Mutating a minibinder against a bacterial nucleotidyltransferase

The starting design is a 90-residue minibinder that rests its first and third helices against a mostly helical face of its target, a bacterial nucleotidyltransferase. All structures and binding effects here are predictions, not measurements, and may be mistaken.

Target: MIDISSLKKAAASLERAVSRAKQSPRDTELRDAVIQRFECTYELCWKMLKRQLEAESANPSEIDGLSFKDLLRQGAERGIVRDVEVWFVYRDQRNITAHVYDEKKAASVYQTACQFLEDAQLLLKALEGRQK

Starting design: DDDENKRRIKNIIEDVEVLIEVLEFFVEDDDDADTKDLLKLAKLFLKKAKRVAKGGGDPSEVKEVEEEFRKIRKALRKLLRKDYDDDDDD

Here is the predicted structure of the unmutated complex.
């Protein structure tokens, strides 16, 4: 139905980055890698969700016009997204990645990215189950 | 320090490979000229980063690669901000 291979690769890359950073928690280069892969994986999650909902909808153009929040709510209605509110937190943290020159903000985004990995993997699993 | 620079360049190569996957997906999703231009820049940058890695990761070349990658990341963030800031105010 839709090709989720890019999300698979991005989630796997994020998982490796998180594992490395946890082994060396003072290494800011490893932290920066986690933040970067969080940004990329997050974008793929929301765009893949949109493609899945378009593929399932009788009127895909209604999906095209949805805000991020409404897209997540529809994902939850269909059992693809488990916790809409946590995804709003991920969006807020993704938005501050433009300001990670601030050490406090970088640490905050890193912490969120580590939590996000689990939800990205759950979303990927839900999408995989719907590709039949 | 030479080991540090080799590690930094390898991390950048991994990062830009993921970024290229994202940009290829976005080009398929929306045939946007700015996205296509950034994808082309990212691919050229990847070739340069790989040459620097093969050349042993000279510190001044690694620094140059890092500065270029920062610009690419900035450009990506601008593209992403165009797509959702207004849509998220529901």
């Amino acid at each position: 139905m839709i090709d989720i291979s890019s999300l698979k690769k991005a989630a796997a890359s994020l998982e490796r980055a998180v594992s490395r950073a946890k082994q060396s928690p003072r290494d800011t280069e490893l932290r920066d890698a986690v933040i970067q892969r969080f940004e990329c994986t997050y974008e793929l999650c929301w765009k893949m969700l949109k493609r899945q909902l378009e593929a399932e909808s009788a009127n895909p153009s209604e999906i095209d016009g949805l805000s991020f929040k409404d897209l997540l709510r529809q994902g939850a209605e269909r059992g693809i997204v488990r916790d809409v509110e946590v995804w709003f937190v991920y969006r807020d943290q993704r938005n501050i990645t433009a300001h990670v020159y601030d050490e406090k903000k970088a640490a905050s985004v890193y912490q969120t990215a580590c939590q996000f990995l689990e939800d990205a993997q759950l979303l990927l699993k839900a999408l995989e189950g719907r590709q039949k | 320090d030479d080991d540090e620079n080799k590690r930094r360049i390898k991390n950048i190569i991994e990062d830009v490979e993921v970024l290229i996957e994202v940009l290829e997906f976005f080009v398929e999703d929306d045939d946007d000229a700015d996205t296509k231009d950034l994808l082309k820049l990212a691919k050229l940058f990847l070739k340069k980063a790989k040459r620097v890695a093969k050349g042993g990761g000279d510190p001044s070349e690694v620094k140059e690669v890092e500065e270029e990658f920062r610009k690419i990341r900035k450009a990506l963030r601008k593209l992403l901000r165009k797509d959702y800031d207004d849509d998220d105010d529901d």

The binder's first helix lays Val18, Val22 and Phe25 along a nonpolar strip that includes target Ala10, Cys40, Leu44 and Met48. Acidic side chains at either end pair with the target's arginines and lysines. The third helix runs past target Gln36, Glu39 and Glu43, leading to an acidic tail near target Arg91. Each candidate is made from, and compared with, the best design so far, called the incumbent.

The first candidate is Glu28Gln/Lys74Arg. Binder Glu28 forms a salt bridge with target Arg51, while Lys74 has no regular partner on the target. Predicted binding is about the same. Gln28 only grazes Arg51 and Arg74 stays clear of the interface, which suggests that this bridge is dispensable.

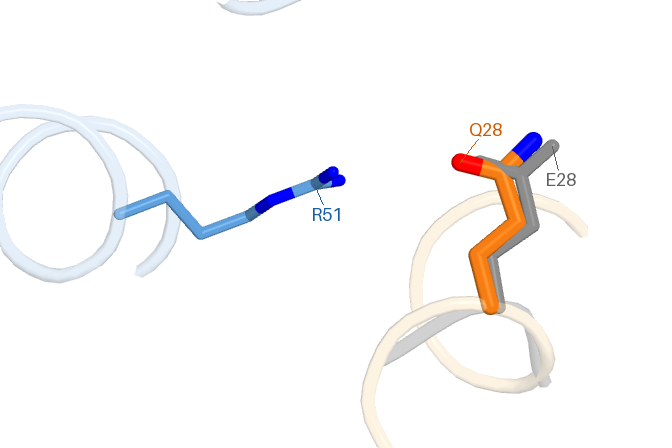
Glu28Gln beside target Arg51, with the old side chain in gray, the new one in orange and target residues in blue. Each close-up shows one of several predicted models, with close polar atoms joined by dashes; the discussion ignores those that don't recur across predictions.

Glu14Asp/Phe26Asp shortens an acid that bridges to target Arg20 and Arg37 and replaces a ring lying against target Glu43 and Lys47. The prediction hardly moves. Asp14 keeps those bridges, and Asp26 pairs with Lys47 as binder Asp29 lets go of it, so one interaction may simply substitute for another.

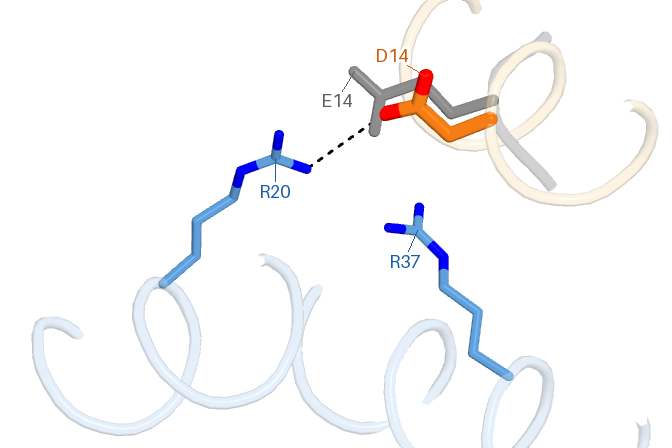
Glu14Asp with target Arg20 and Arg37.

On the third helix, Arg77Lys/Tyr84Asp replaces an arginine that pairs with target Glu39 and hydrogen-bonds to the Thr97 backbone, along with a tyrosine resting on target Arg94 and Asn95. The result is a predicted tie. Lys77 makes only faint contact, while Asp84 gains a salt bridge to Arg94 that may compensate.

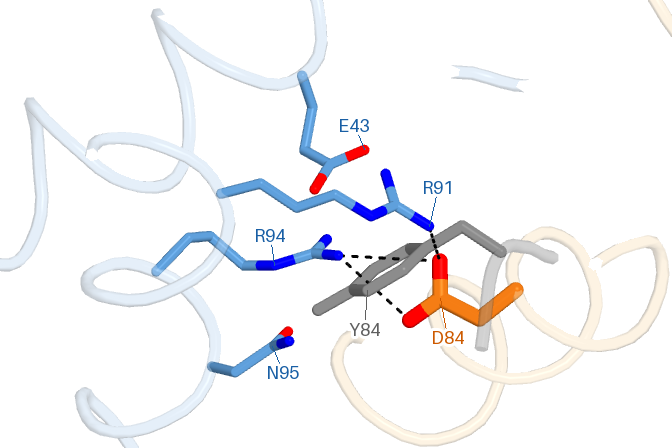
Tyr84Asp among target Glu43, Arg91, Arg94 and Asn95.

Glu21Leu changes a first-helix glutamate that hydrogen-bonds to target Ser6 and forms a salt bridge with target Lys9. It brings a predicted gain and becomes the incumbent. Leu21 now leans against Lys9. A lysine carries its charge at the end of a hydrocarbon stem, and covering that stem may be worth more than a charge pair competing with water.

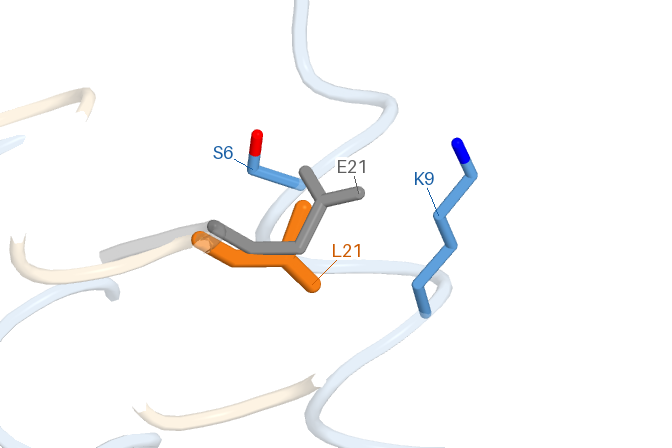
Glu21Leu next to target Ser6 and Lys9.

Leu21Met/Glu28Asp swaps the leucine on target Lys9 and shortens the acid paired with target Arg51. No real change is predicted, so Leu21 stays. Met21 spreads over target Ser6, Lys9 and Ala10, and Asp28 keeps the bridge. Another nonpolar side chain appears acceptable at position 21, with no evident reward for its longer reach.

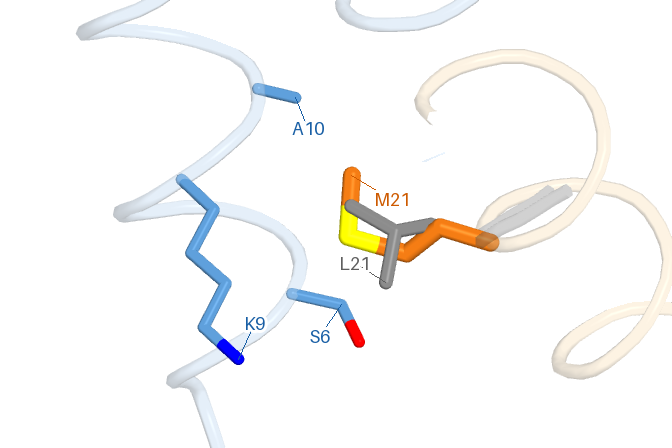
Leu21Met with target Ser6, Lys9 and Ala10.

Glu28Asp/Arg81Trp again shortens the partner of target Arg51, and replaces an arginine that hydrogen-bonds to the backbone of target Asn95 in the incumbent. This candidate is predicted to bind about equally well. Asp28 holds its bridge, Trp81 settles on target Ala98, and binder Asp88 takes over from Asp90 in pairing with target Arg91. These exchanges may roughly cancel.

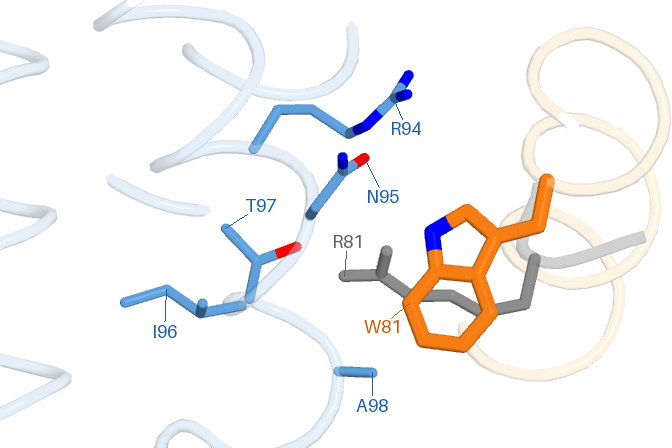
Arg81Trp beside the target stretch from Arg94 to Ala98.

Leu21Lys puts a positive charge where the binder's leucine meets target Lys9. The outcome is a predicted loss. Lys21 still lies against Lys9, and contacts gained elsewhere do not rescue it. Repulsion between the lysines may contribute, but since glutamate also trails leucine, the simplest reading is that this spot prefers an uncharged, greasy side chain.

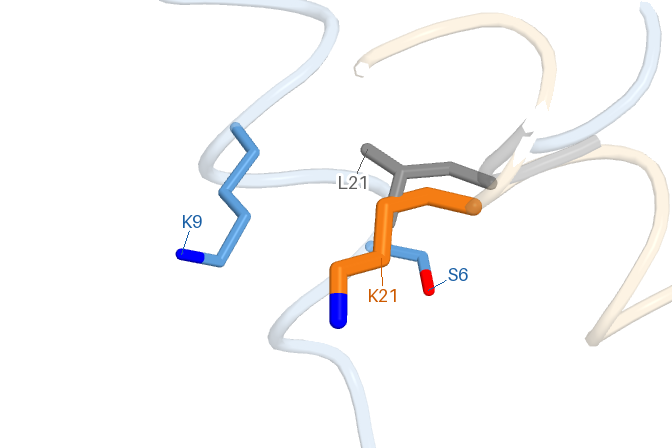
Leu21Lys next to target Ser6 and Lys9.

Asp87Glu lengthens a binder residue linked to target Arg91 by a backbone hydrogen bond. Predicted binding holds level. Glu87 has no lasting contact, and the bridge from binder Asp90 to Arg91 disappears too, hinting that these tail interactions contribute little.

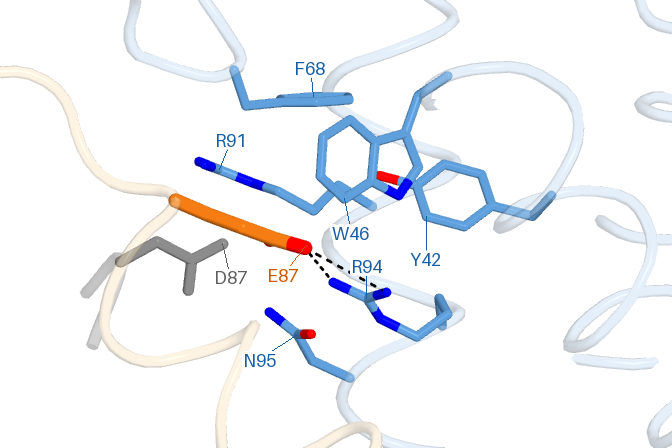
Asp87Glu with nearby target residues, including Phe68, Arg91 and Arg94.

In Glu14Asp/Leu80Pro, the outgoing glutamate bridges to target Arg16, Arg20 and Arg37, and the leucine sits against target Glu39 and Glu43. A predicted loss follows. Asp14 gives up Arg37, Pro80 falls out of contact, and binder Tyr84 comes away from target Arg94. Proline is the likelier cause, since it breaks a helix's backbone hydrogen bonding and Asp14 was tolerated earlier, though it is not tested alone.

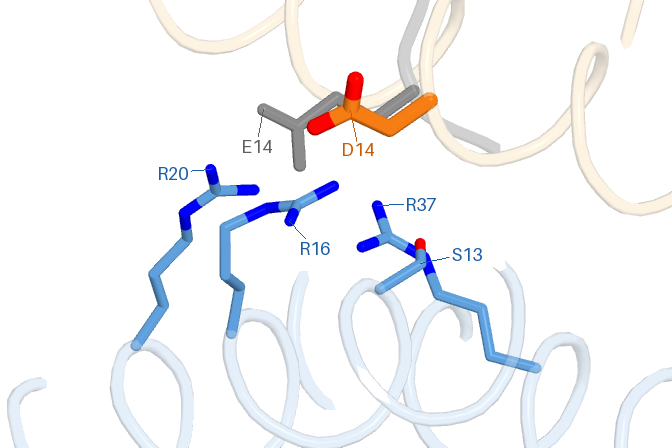
Glu14Asp among target Ser13, Arg16, Arg20 and Arg37.

Asp15Glu/Asp90Ala alters both ends of the interface. Binder Asp15 touches target Gln36 and pairs with Arg37, while Asp90 pairs with target Lys69 and Arg91. Together the mutations give a predicted loss. Glu15 shifts to target Ala33, leaving the Arg37 bridge behind, and Ala90 finds no partner. The longer acid may fit poorly at position 15, but the missing tail charge could also matter.

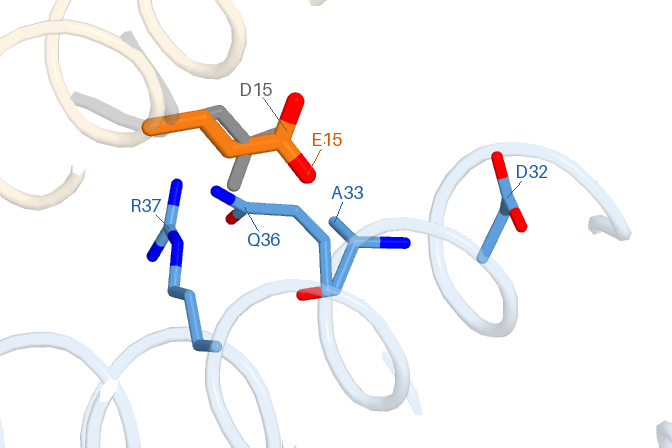
Asp15Glu with target Asp32, Ala33, Gln36 and Arg37.

Glu14Asp/Leu19Ile shortens the acid facing target Arg16, Arg20 and Arg37 and reshapes a leucine that just brushes target Gln36 and Cys40. Neither gain nor loss is predicted. Asp14 loses its salt bridges here, while Ile19 sits more firmly on Gln36. Either those bridges are worth little or the isoleucine makes up for them.

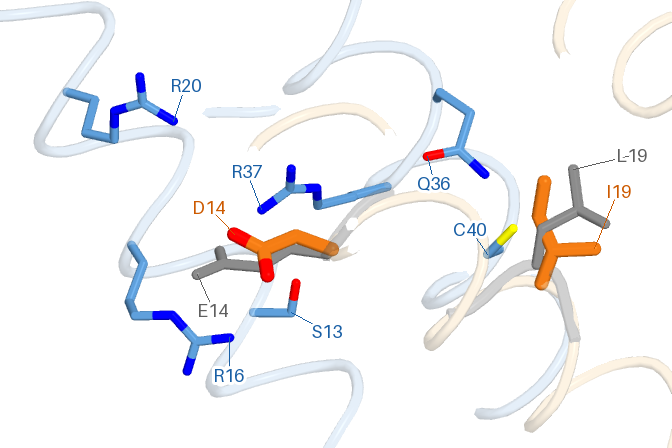
Glu14Asp/Leu19Ile with target Arg16, Arg20, Gln36, Arg37 and Cys40.

Asp90Tyr replaces only the binder's terminal residue, the partner of target Lys69 and Arg91. The prediction is essentially unchanged, although Tyr90 makes no sustained contact. Those bridges therefore look expendable, which points toward Asp15Glu as the source of the earlier loss with Asp90Ala.

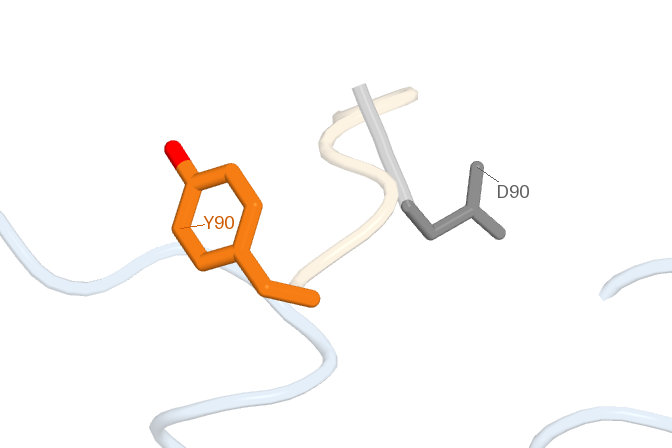
Asp90Tyr, with the old binder laid onto the new pose and no target residue near enough to draw.

Arg70Met removes a charge from a third-helix position that does not consistently reach the target. It ties with the incumbent in predicted binding. Met70 also stays out of contact, as might be expected of a position outside the binding surface.

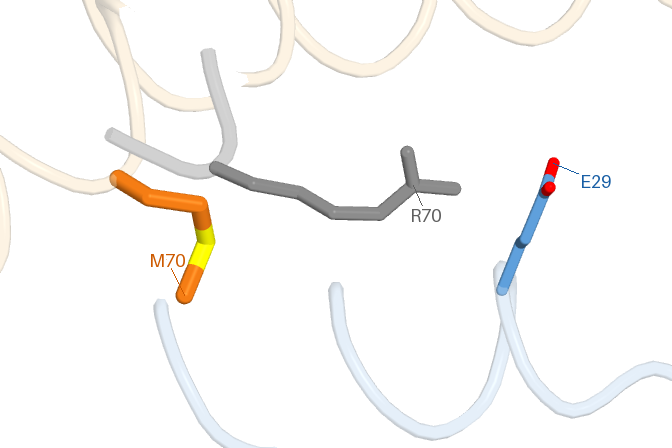
Arg70Met with target Glu29.

Phe25Val/Phe69His replaces two of the binder's phenylalanines. Phe25 lies across target Leu44, Lys47, Met48 and Arg51, whereas Phe69 only skims target Gln36. The predicted gain is large, and both mutations join Leu21 in the incumbent. Val25 still touches Leu44, Lys47 and Met48 and adds a backbone hydrogen bond with Arg51, while His69 remains marginal. Binder Val18 also picks up target Ala10 and Arg37. A smaller residue at 25 may let the first helix seat more closely, though neither mutation can be credited alone.

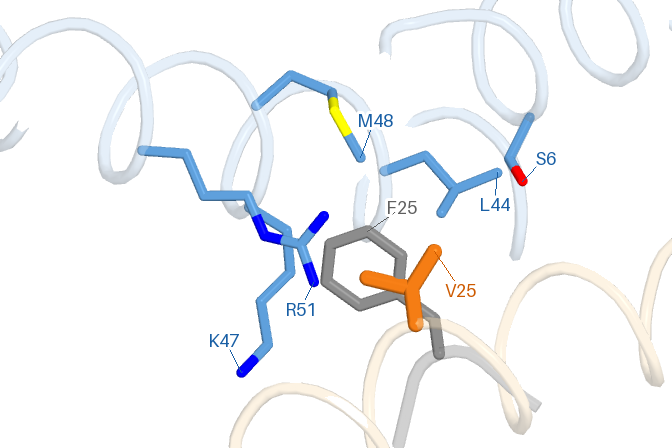
Phe25Val among target Ser6, Leu44, Lys47, Met48 and Arg51.

Arg73Tyr/Arg77Lys changes binder arginines that both bridge to target Glu39. Arg73 also touches target Gln36, and Arg77 reaches target Thr97 and Ala98. Predicted binding stays about where it was. Tyr73 rests on Gln36 and hydrogen-bonds to Glu39, and Lys77 retains Thr97 and Ala98. Hydrogen bonds, including a new one from binder Arg81 to the Ala98 backbone, may stand in for the lost salt bridges.

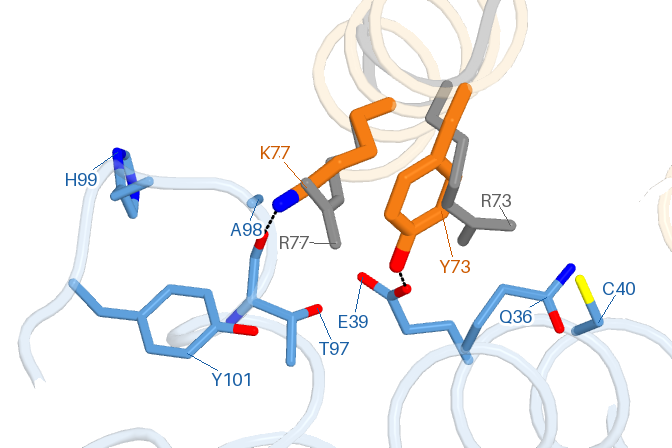
Arg73Tyr/Arg77Lys with target residues including Gln36, Glu39, Thr97 and Ala98.

Asp15Thr/Glu66Leu replaces the aspartate that touches target Gln36 and pairs with Arg37, plus a glutamate currently out of contact. This yields a predicted gain, and the incumbent takes on both mutations. Thr15 nestles against Gln36 and Arg37 and hydrogen-bonds to the latter, while binder Asn11 gains hydrogen bonds to Arg37 and the backbone of target Glu29. Compact threonine may suit this spot better than either acid. Leu66 stays off the target, but removing its predecessor's charge could help too.

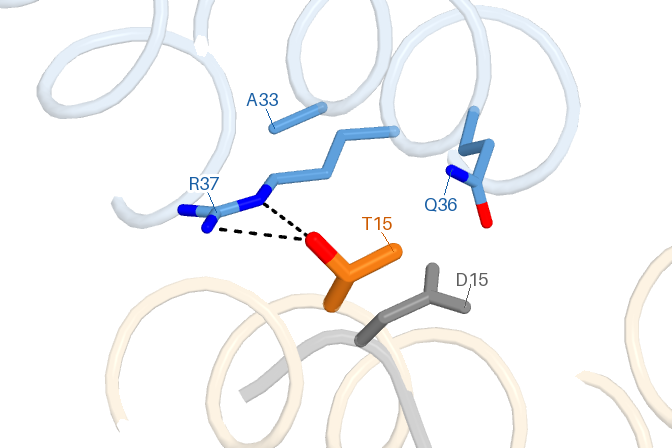
Asp15Thr beside target Ala33, Gln36 and Arg37.

Asp89Gln neutralizes a tail residue in glancing contact with target Arg91. The computed effect is negligible. Gln89 has no stable partner, and binder Asp87 loses a salt bridge to target Arg94, another sign that individual charge pairs near the tail count for little.

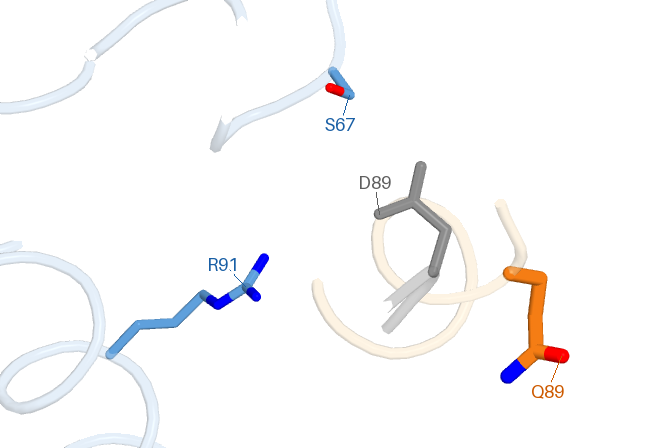
Asp89Gln with target Ser67 and Arg91.

Val18Phe/Arg77Met enlarges a valine seated among target Ala10, Arg37 and Cys40 and replaces the arginine bonded to target Glu39 and Thr97. The result is a large predicted loss. Phe18 keeps the valine's neighbors and adds target Ser13, but binder Asn11 loses its hydrogen bonds to target Glu29 and Arg37. Met77 touches Glu39 without the arginine's polar bonds. The ring may wedge the first helix out of position, the lost charge may weaken the third helix's hold, or both.

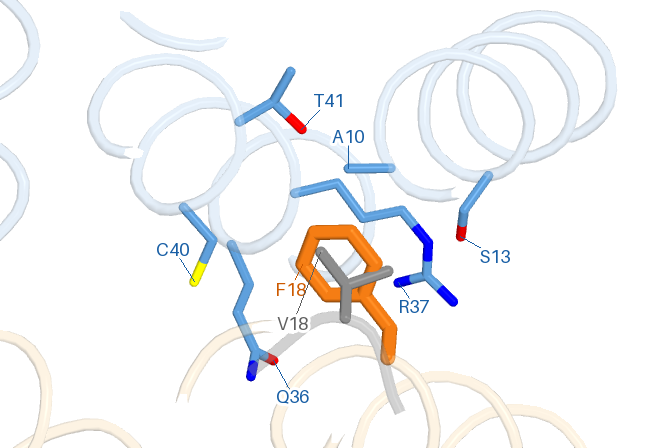
Val18Phe among target residues including Ala10, Ser13, Arg37 and Cys40.

Lys10Gln/Arg73Tyr changes a binder lysine that stays clear of the target and an arginine resting on target Gln36. The prediction comes out even, leaving the incumbent in place. Gln10 remains uninvolved, while Tyr73 hydrogen-bonds to target Glu39 and the Gln36 backbone. Binder Val18 loses touch with target Arg37, but the contacts do not clearly explain why the added bonds bring no benefit.

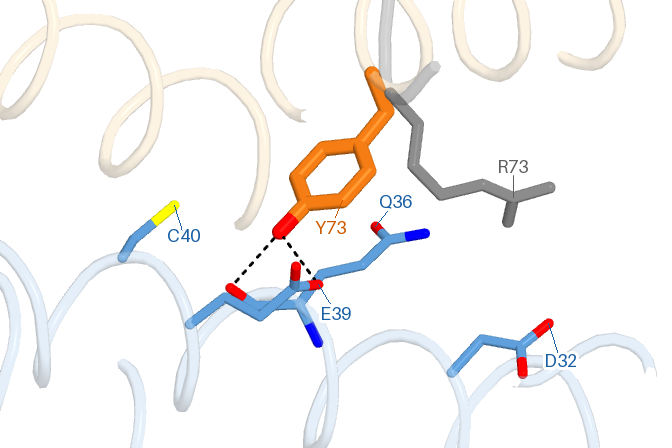
Arg73Tyr with target Asp32, Gln36, Glu39 and Cys40.

The best design overall carries Asp15Thr/Glu21Leu/Phe25Val/Glu66Leu/Phe69His. It represents a large predicted gain over the start, and its interface is modelled with confidence.

Final design: DDDENKRRIKNIIETVEVLILVLEVFVEDDDDADTKDLLKLAKLFLKKAKRVAKGGGDPSEVKEVLEEHRKIRKALRKLLRKDYDDDDDD

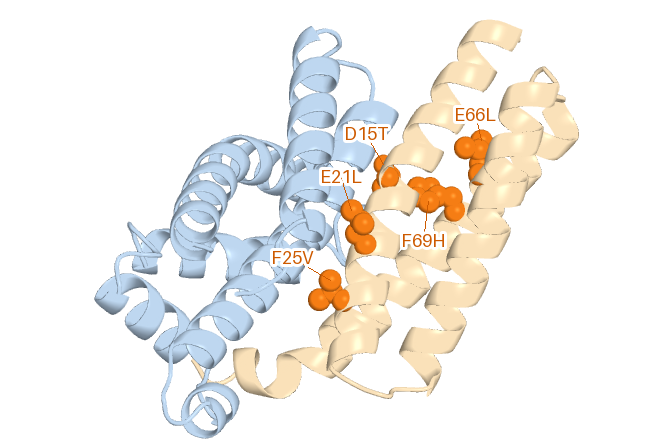
The final complex, with the target in pale blue, the binder in pale orange and side chains that differ from the start as orange spheres.

Against this target, the predictions favor a first helix with modestly sized nonpolar side chains: valines at binder positions 18, 22 and 25 along the strip from target Ala10 to Met48, and leucine or methionine at 21 against target Lys9. Beside them, they favor compact polar residues, with binder Asn11 and Thr15 hydrogen-bonding to target Arg37. The evidence is cleanest at position 21, because Thr15 arrives together with Leu66, and Val25 with His69, which hydrogen-bonds to target Gln36 in the final model.

Acids at binder positions 14, 28 and 29 complement the target's surrounding positive charges, although individual salt bridges there and in the tail can go with little predicted cost. On the third helix, the favored designs keep Leu80 against target Glu43 and a positive side chain at 77 near target Glu39 and Thr97, with arginine or tyrosine at 73 on target Gln36.

The predictions argue against a charged residue at binder position 21. From paired mutations, and so less certainly, they also discourage glutamate at 15, bulky rings at 18 or 25, methionine at 77 and proline at 80. Close fit along the first helix appears to matter more than extra salt bridges around its edges.